The binder covered a largely hydrophobic patch of strands, bordered by loops and a short helix, on an endoplasmic reticulum-type signal peptidase from Paenibacillus. All structures and binding effects described here were computed, and none is an experimental finding.

Target sequence: MLASKGYVDIPSHGVSMFPLIRTGNICRFEPFSAERLQAGDILLYLSDKGVLVGHRYCRQTRENGRTLFICKGDSQDYDDPPLTSEQLLGRLVSIRKGRVELRADGLLLAGWGKIIIRLPLLSTGIHWYLRAARKLRGMKAVT

Starting nanobody (VHH) sequence: DVQLQASGGGSVQAGGSLRLSCVASQNIDSFILMGWYRQVPGSQRERVALILYDWLLYAGSVEGRFTISRDNAKNSIYLQMNNLKPEDSAVYYCRANRGSSYWGQGTQVTVSS

Folding the sequences together gives this model.
Amino acid sequence: MLASKGYVDIPSHGVSMFPLIRTGNICRFEPFSAERLQAGDILLYLSDKGVLVGHRYCRQTRENGRTLFICKGDSQDYDDPPLTSEQLLGRLVSIRKGRVELRADGLLLAGWGKIIIRLPLLSTGIHWYLRAARKLRGMKAVT
Amino acid sequence: DVQLQASGGGSVQAGGSLRLSCVASQNIDSFILMGWYRQVPGSQRERVALILYDWLLYAGSVEGRFTISRDNAKNSIYLQMNNLKPEDSAVYYCRANRGSSYWGQGTQVTVSS
């Protein structure tokens, strides 16, 4: 898909892209060319259930002559269901955190993207950290 | 469930225009994504034009010739197709998303040389 020259800003919800993308961050997506996708890019896509998802692109695969795209949340230790090209809508170019804007091609975000896709146990560690943090807050609220 | 009714297809000479309409059976204010797809027999369905929030997305082959729009009061989306070419001939489908994805039936567009 080629957009005519626009972008879309989407507020992030949830923790699937923790720690870099957190609830309330504003994620800017732009049109992209599939030929220029790189592992570690963050894609906006429409899931089979009709939900907008912003997850990290890991790799391509082929099934029955069709190209499929594999994405994953940074805090998850499993891949998303494979995506067709028609489900892909945009590519992240920046994250706004209040008054601070981080560019996707900057050293911090680009570096993290390459690390997180190469070290799957890091996603597992983030997952367990978030579960522990939720349990601690739940215990404190109850007492 | 939401039902989508597509219409406005037909035959036209190259260089001509057509306007496709898609009427939803329910209010479309809550739909985040709506748009038009097309399919030629033997090929995969391709995206033509989408509305995502306030973002308009067009296939490169139709940019500048097609215009997508919505009218929430009429529960409708439209595709104005100008300067039609033979390669635009296809079955056109409308789509809308709200928690689930809904598709209209196709409407045939045929462009003669």

Numbering is sequential along each chain rather than by an antibody scheme, and residues belong to the binder unless marked as the target's. In the starting nanobody, the first working design, CDR1 residues I32 and L33 rested on target L52 and L89, respectively. CDR2 contributed L52, Y53 and W55, CDR3 contributed N97, and framework R47 hydrogen-bonded to the backbone of target L88.

## Trial 1: Y53N, N97A

Y53 had rested against target V8, and N97 against target L46. The pair of replacements was predicted to be a large downgrade to binding. The variant could not be placed reliably. Removing an aromatic ring from a hydrophobic contact was a plausible cause, although neither replacement was isolated.

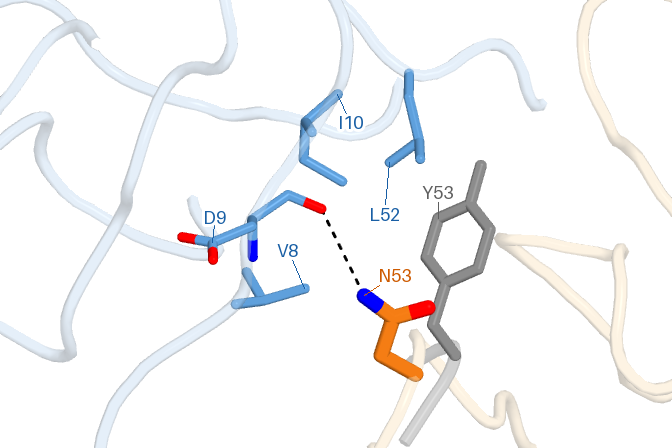
Y53N near target V8, D9, I10 and L52, with the old side chain gray, the new one orange and target residues blue. In every panel, a dashed line is a polar contact in that particular model; the text counts only contacts that most of the models share.

## Trial 2: L52E, W55F

Binder L52 had met target L52, while W55 spanned target G6, Y7, V8, E30 and P31. Against the working design, the variant lost heavily on predicted affinity. Its position was uncertain, but burying a charge and shrinking a broad ring could both have been costly.

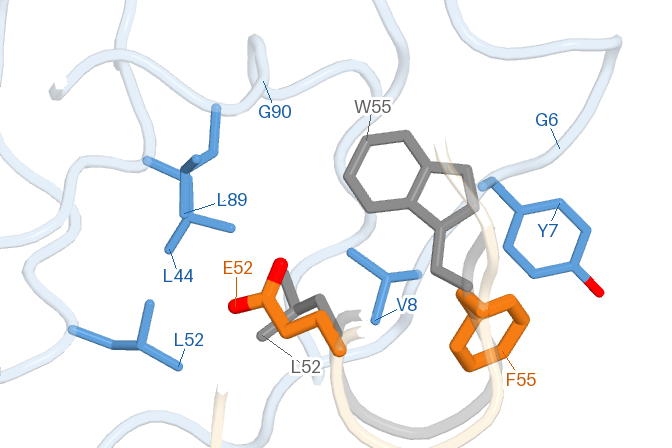
W55F and L52E, laid onto the working design's pose, near target G6, Y7, V8 and L52.

## Trial 3: D29E, Y53D, L57M

D29 in CDR1 had no lasting partner, Y53 contacted target V8, and L57 in CDR2 grazed target L89. With these replacements, interaction with the target was predicted to be disfavoured. No dependable arrangement emerged; a carboxylate beside the target valine was a likely liability.

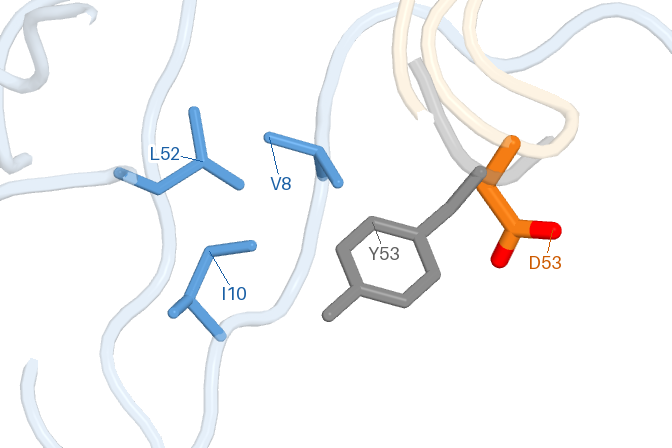
Y53D beside target V8, I10 and L52.

## Trial 4: L52D, R95K

Binder L52 had leaned on target L52, and R95 in CDR3 had brushed target L46. When modelled, the variant greatly underperformed the working design. Its contacts were unresolved. Because lysine preserved the charge at position 95, suspicion fell on the acid introduced into a leucine pair.

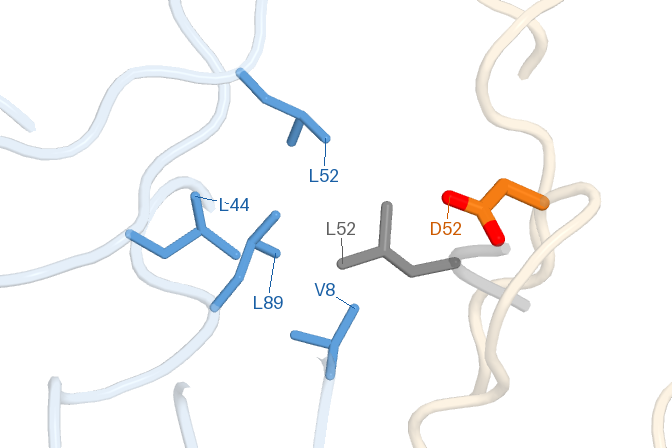
L52D among target V8, L44, L52 and L89.

## Trial 5: L56I, L57R, N97D

In CDR2, L56 had lightly touched target A3 and S4, and L57 target L89; N97 lay against target L46. The model suggested that these replacements left recognition of the target about the same, and they were not retained. The binder shifted: the I56 backbone hydrogen-bonded to target S4 and R57 reached target P31, while D97 only grazed target G50 and W55 left target G6. Gains and losses may have cancelled.

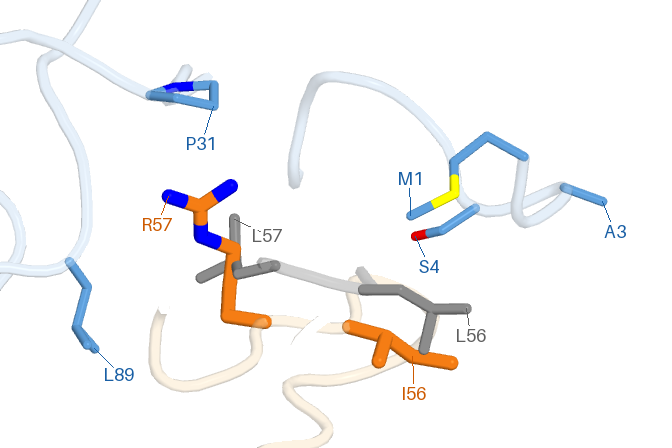
L56I and L57R with target A3, S4, P31 and L89.

## Trial 6: Y53M, L57F

Y53 had covered target V8, and L57 had just reached target L89. The replacements probably left the binder holding the target less tightly, according to the prediction. No placement was convincing. Both new residues were hydrophobic, which suggested that shape mattered as well as nonpolar character.

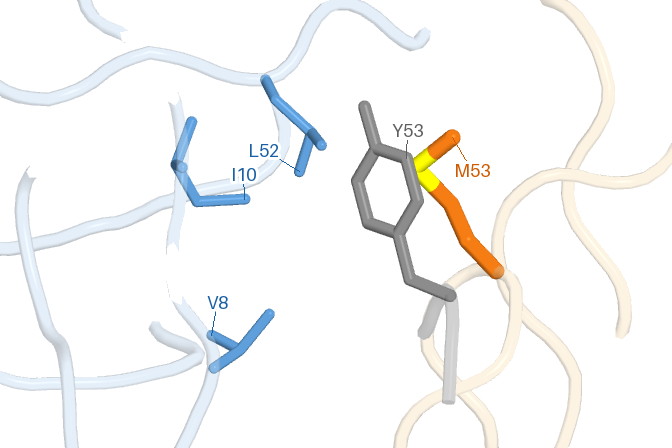
Y53M near target V8, I10 and L52.

## Trial 7: L52H, Y58F, G99Y

Binder L52 had contacted target L52, Y58 in CDR2 lacked a consistent partner, and G99 in CDR3 skimmed target K49 and G50. The combination amounted to a large downgrade in computed binding. The complex was poorly defined. A polar histidine may have spoiled the leucine contact, or tyrosine may have crowded the target loop.

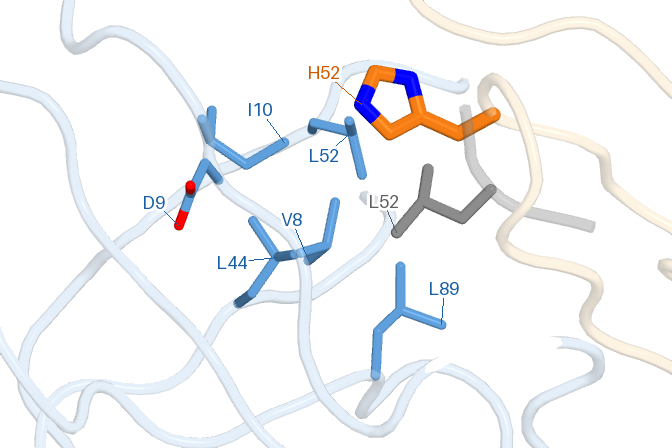
L52H with target V8, I10, L44 and L52.

## Trial 8: L50V, L57M, Y58I

Within CDR2, L50 and L57 had marginal contact with target L89, and Y58 had no stable contact. The variant lost to the working design on predicted affinity. It had no trustworthy placement, and those sparse original contacts did not explain the loss.

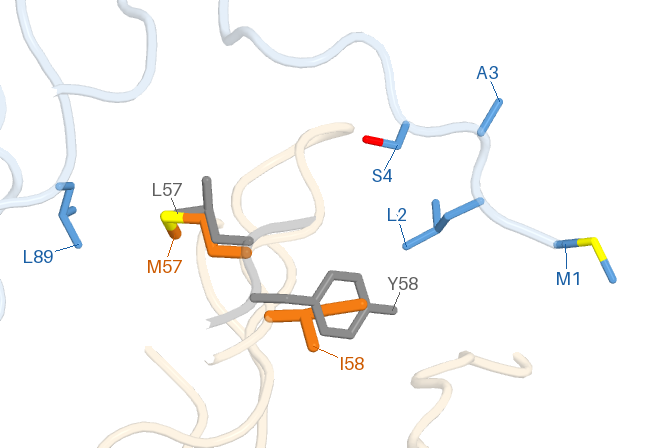
L57M and Y58I alongside target M1 to S4 and L89.

## Trial 9: L33F, A59V

L33 had rested on target L89, whereas A59 in CDR2 made no persistent contact. In this variant, the modelled interaction was disfavoured. F33 lay against target L46 instead, L57 settled onto target L89, V59 brushed target E86, and W55 lost target G6. The larger side chains may have rearranged the interface without improving its fit.

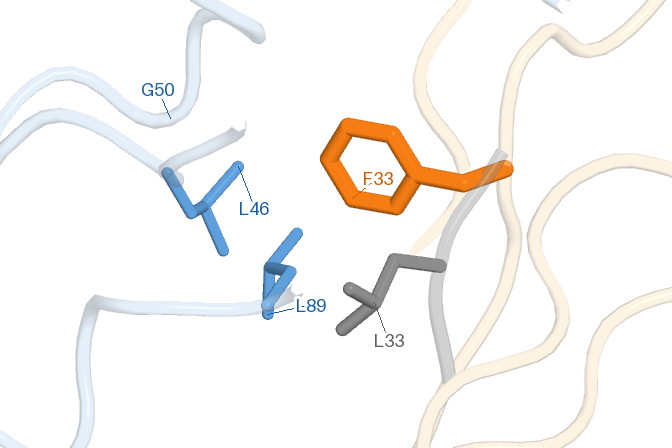
L33F near target L46, G50 and L89.

## Trial 10: A59F, S100G

A59 had lacked a regular partner, and S100 in CDR3 had skirted target K49 and G50. In the computed assessment, the variant far outperformed the working design and took its place.

F59 lay against target M1, while G100 kept the light contact with the loop. Elsewhere, R47 gained a salt bridge and a backbone hydrogen bond with target E86, and the backbones of L56 and target S4 paired, although W55 lost target G6. The phenyl ring plausibly gave the target methionine a nonpolar surface, and glycine may have eased the fit of CDR3; their contributions were not separated.

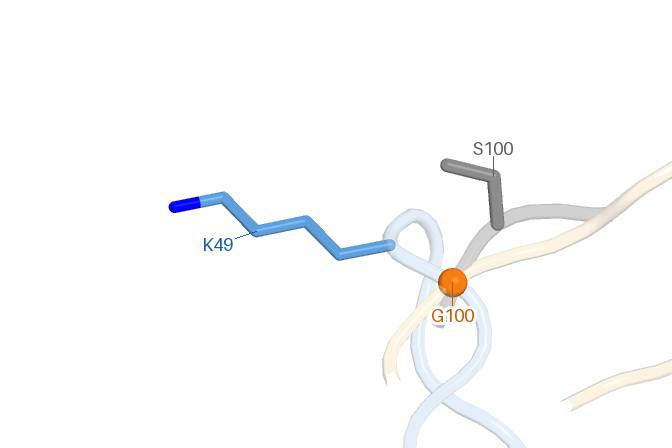
S100G beside target K49.

## Trial 11: L56V, Y58F, R95P

In the new working design, L56 hydrogen-bonded to and rested on target S4, Y58 paired backbones with target L2, and R95 grazed target L46 and G50. The model suggested that the replacements strongly hindered recognition. V56 and F58 preserved their contacts, but P95 had no steady partner, I32 left target L52, and R47 lost its salt bridge and backbone bond to target E86. Proline, which restricts the backbone and lacks an amide hydrogen, may have distorted the base of CDR3.

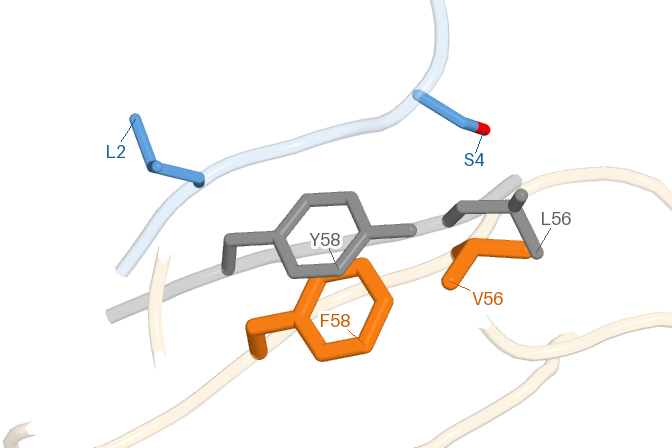
L56V and Y58F with target L2 and S4.

## Trial 12: L33I, Y53D, F59A

L33 had loosely contacted target L46 and L89, Y53 covered target V8 and I10, and F59 met target M1. The replacements were expected to leave the binder attached much less tightly. I33 engaged target L46 and L52, and W55 regained target G6. However, D53 only skimmed target L2 and V8, A59 had no lasting contact, and R47 lost hydrogen bonds and packing with target E86. Removing both aromatic rings probably outweighed the gains.

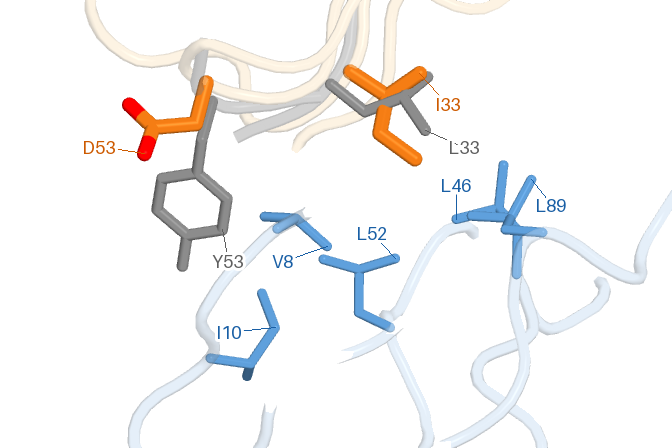
L33I and Y53D among target V8, I10, L46, L52 and L89.

## Trial 13: R95Y, N97A, S101N

In CDR3, R95 had brushed target L46 and G50, and S101 target K49 and G50. N97 had contacted target L46 and G50, hydrogen-bonding to the latter's backbone. Together the replacements were a predicted upgrade to binding, and all were carried forward.

Y95 rested on target L46, A97 stayed against target G50, and N101 hydrogen-bonded to the backbone of target D48. G99 and G100 gained backbone pairings with target G50 and K49, respectively. Tyrosine likely suited the target leucine better than charged arginine, while the small alanine may have let the loops align.

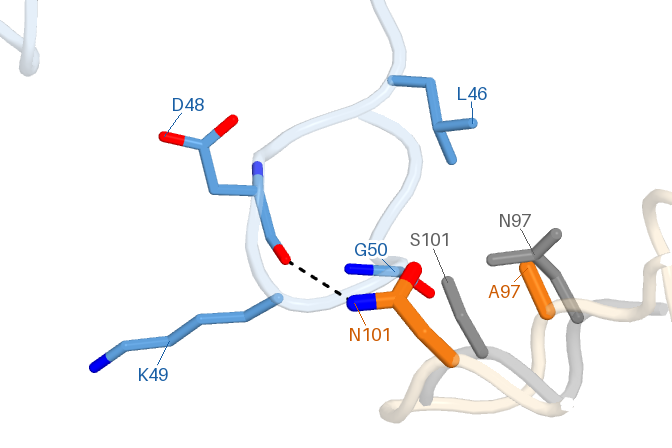
N97A and S101N with target L46, D48, K49 and G50.

## Trial 14: D54N, Y58F, G100F

D54 in CDR2 had formed a salt bridge with target K5, Y58 both leaned on and paired backbones with target L2, and G100 paired with target K49. Against the updated working design, the variant roughly tied on predicted affinity and was not adopted. N54 hydrogen-bonded to target K5, and both backbone pairings survived, although F58 no longer leaned on target L2. Main-chain bonds can tolerate different side chains, which may explain the tie.

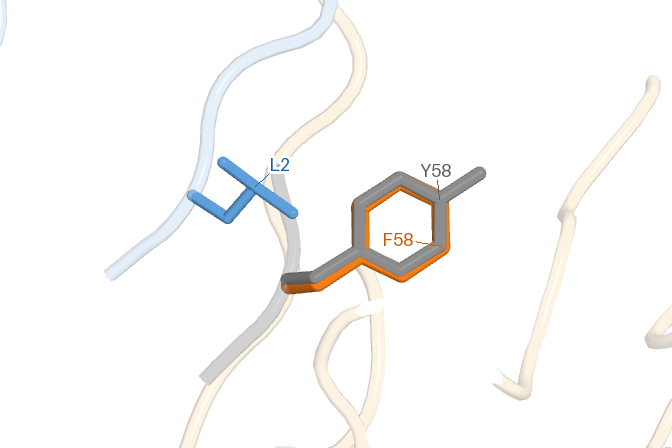
Y58F beside target L2.

## Trial 15: Y53D, Y95R

Y53 had covered target V8 and I10, and Y95 target L46. With both replaced, interaction with the target was computed to be disfavoured. D53 made no stable contact, R95 scarcely reached target L46, and R47 lost its salt bridge and backbone bond to target E86. New contacts of I32, L33 and L52 with target V51, L46 and V8, respectively, apparently could not make up for the missing rings.

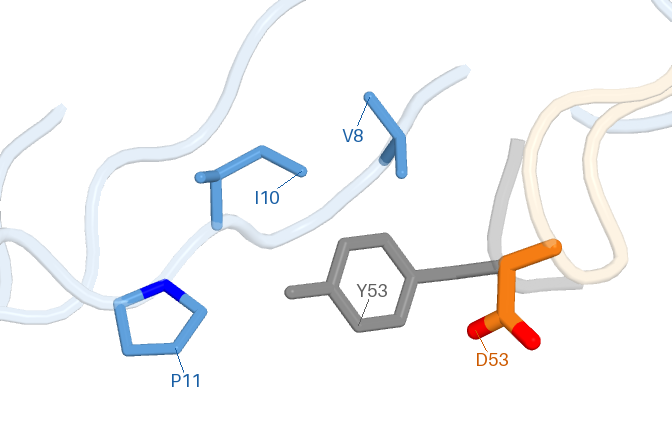
Y53D near target V8, I10 and P11.

## Trial 16: L56K, L57F, Y95P

L56 had bonded to target S4, L57 lay against target M1 and A3, and Y95 against target L46. As modelled, the variant fell far short of the working design. Its position could not be established. Proline may again have disturbed CDR3, though the CDR2 replacements could also have upset contact with the target's N-terminal segment.

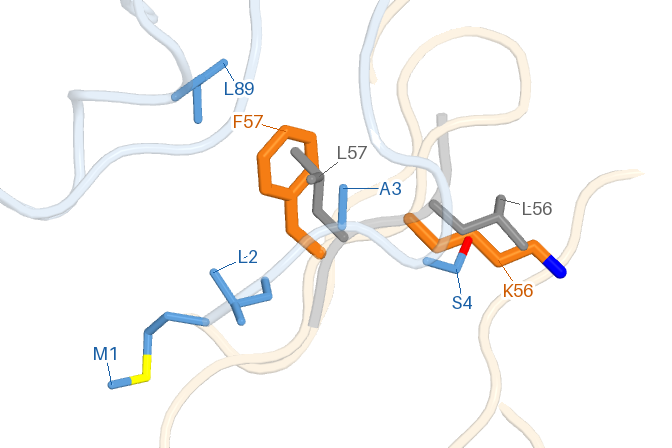
L56K and L57F alongside target M1 to S4 and L89.

## Trial 17: D54Y, L57Y, A97L

D54 had paired its charge with target K5, L57 contacted target M1 and A3, and A97 sat against target G50. The model indicated that these replacements severely hindered recognition. No reliable complex was obtained. Each replacement added bulk, so crowding was a reasonable inference, alongside removal of the acid.

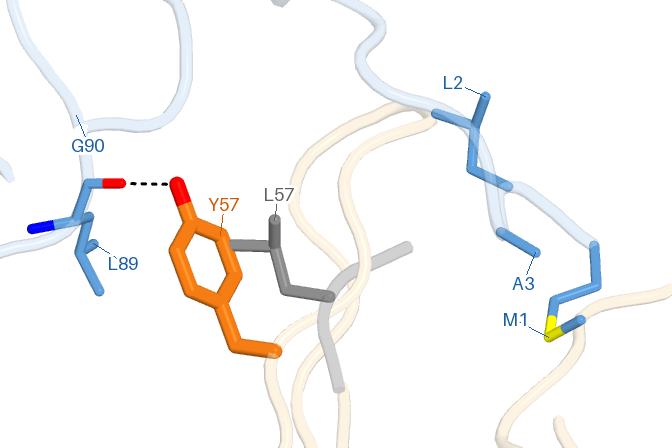
L57Y near target M1, L2, A3 and L89.

## Trial 18: Y53F, L56H, L57Y

Y53 had rested on target V8 and I10, L56 on target S4, and L57 on target M1 and A3. By prediction, the replacements left the binder holding the target far less tightly. The new contacts were uncertain. Rings at positions 56 and 57 may have fitted poorly along the target's N-terminus, but a role for the Y53 hydroxyl could not be excluded.

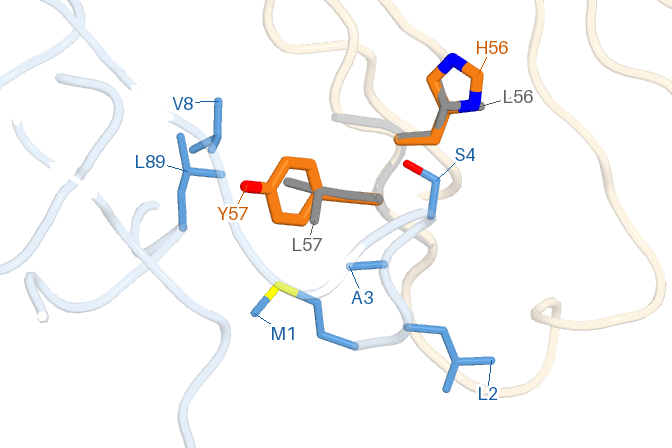
L57Y and L56H, laid onto the working design's pose, near target M1 to S4, V8 and L89.

## The final design and what the predictions favoured

The best design came from trial 13. It carried A59F, R95Y, N97A, S100G and S101N, had a confidently modelled interface, and was predicted to bind far better than the starting nanobody.

Final sequence: DVQLQASGGGSVQAGGSLRLSCVASQNIDSFILMGWYRQVPGSQRERVALILYDWLLYFGSVEGRFTISRDNAKNSIYLQMNNLKPEDSAVYYCYAARGGNYWGQGTQVTVSS

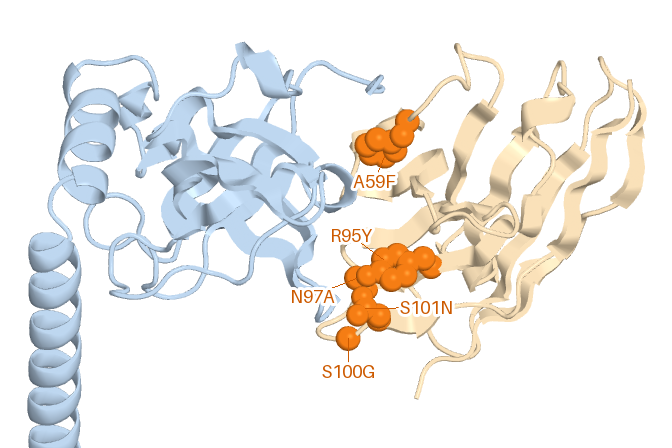
The final complex, with the target pale blue, the binder pale orange and side chains that differ from the start as orange spheres.

The predictions favoured nonpolar cover for the target's strands: aliphatic I32 and L52 on target L52, tyrosine at 53 on target V8 and I10, and tyrosine at 95 on target L46. The broad ring of W55 linked the target's N-terminal region to target E30 and P31. Leucine at 57 and phenylalanine at 59 held target M1, while positions 56 and 58 supplied backbone hydrogen bonds that survived conservative replacements.

Around this patch, the favoured design matched charges, with basic R47 at target E86 and acidic D54 at target K5, although asparagine at 54 appeared tolerable. It met the target loop from D48 to G50 with a small residue at 97, backbone bonds from 99 and 100, and a hydrogen-bonding side chain at 101.

The predictions argued against acidic or polar residues at 52, replacing Y53, aromatic residues at 57 and proline at 95. Each of these was tested only alongside other replacements, so the cautions rest on recurring patterns rather than isolated effects.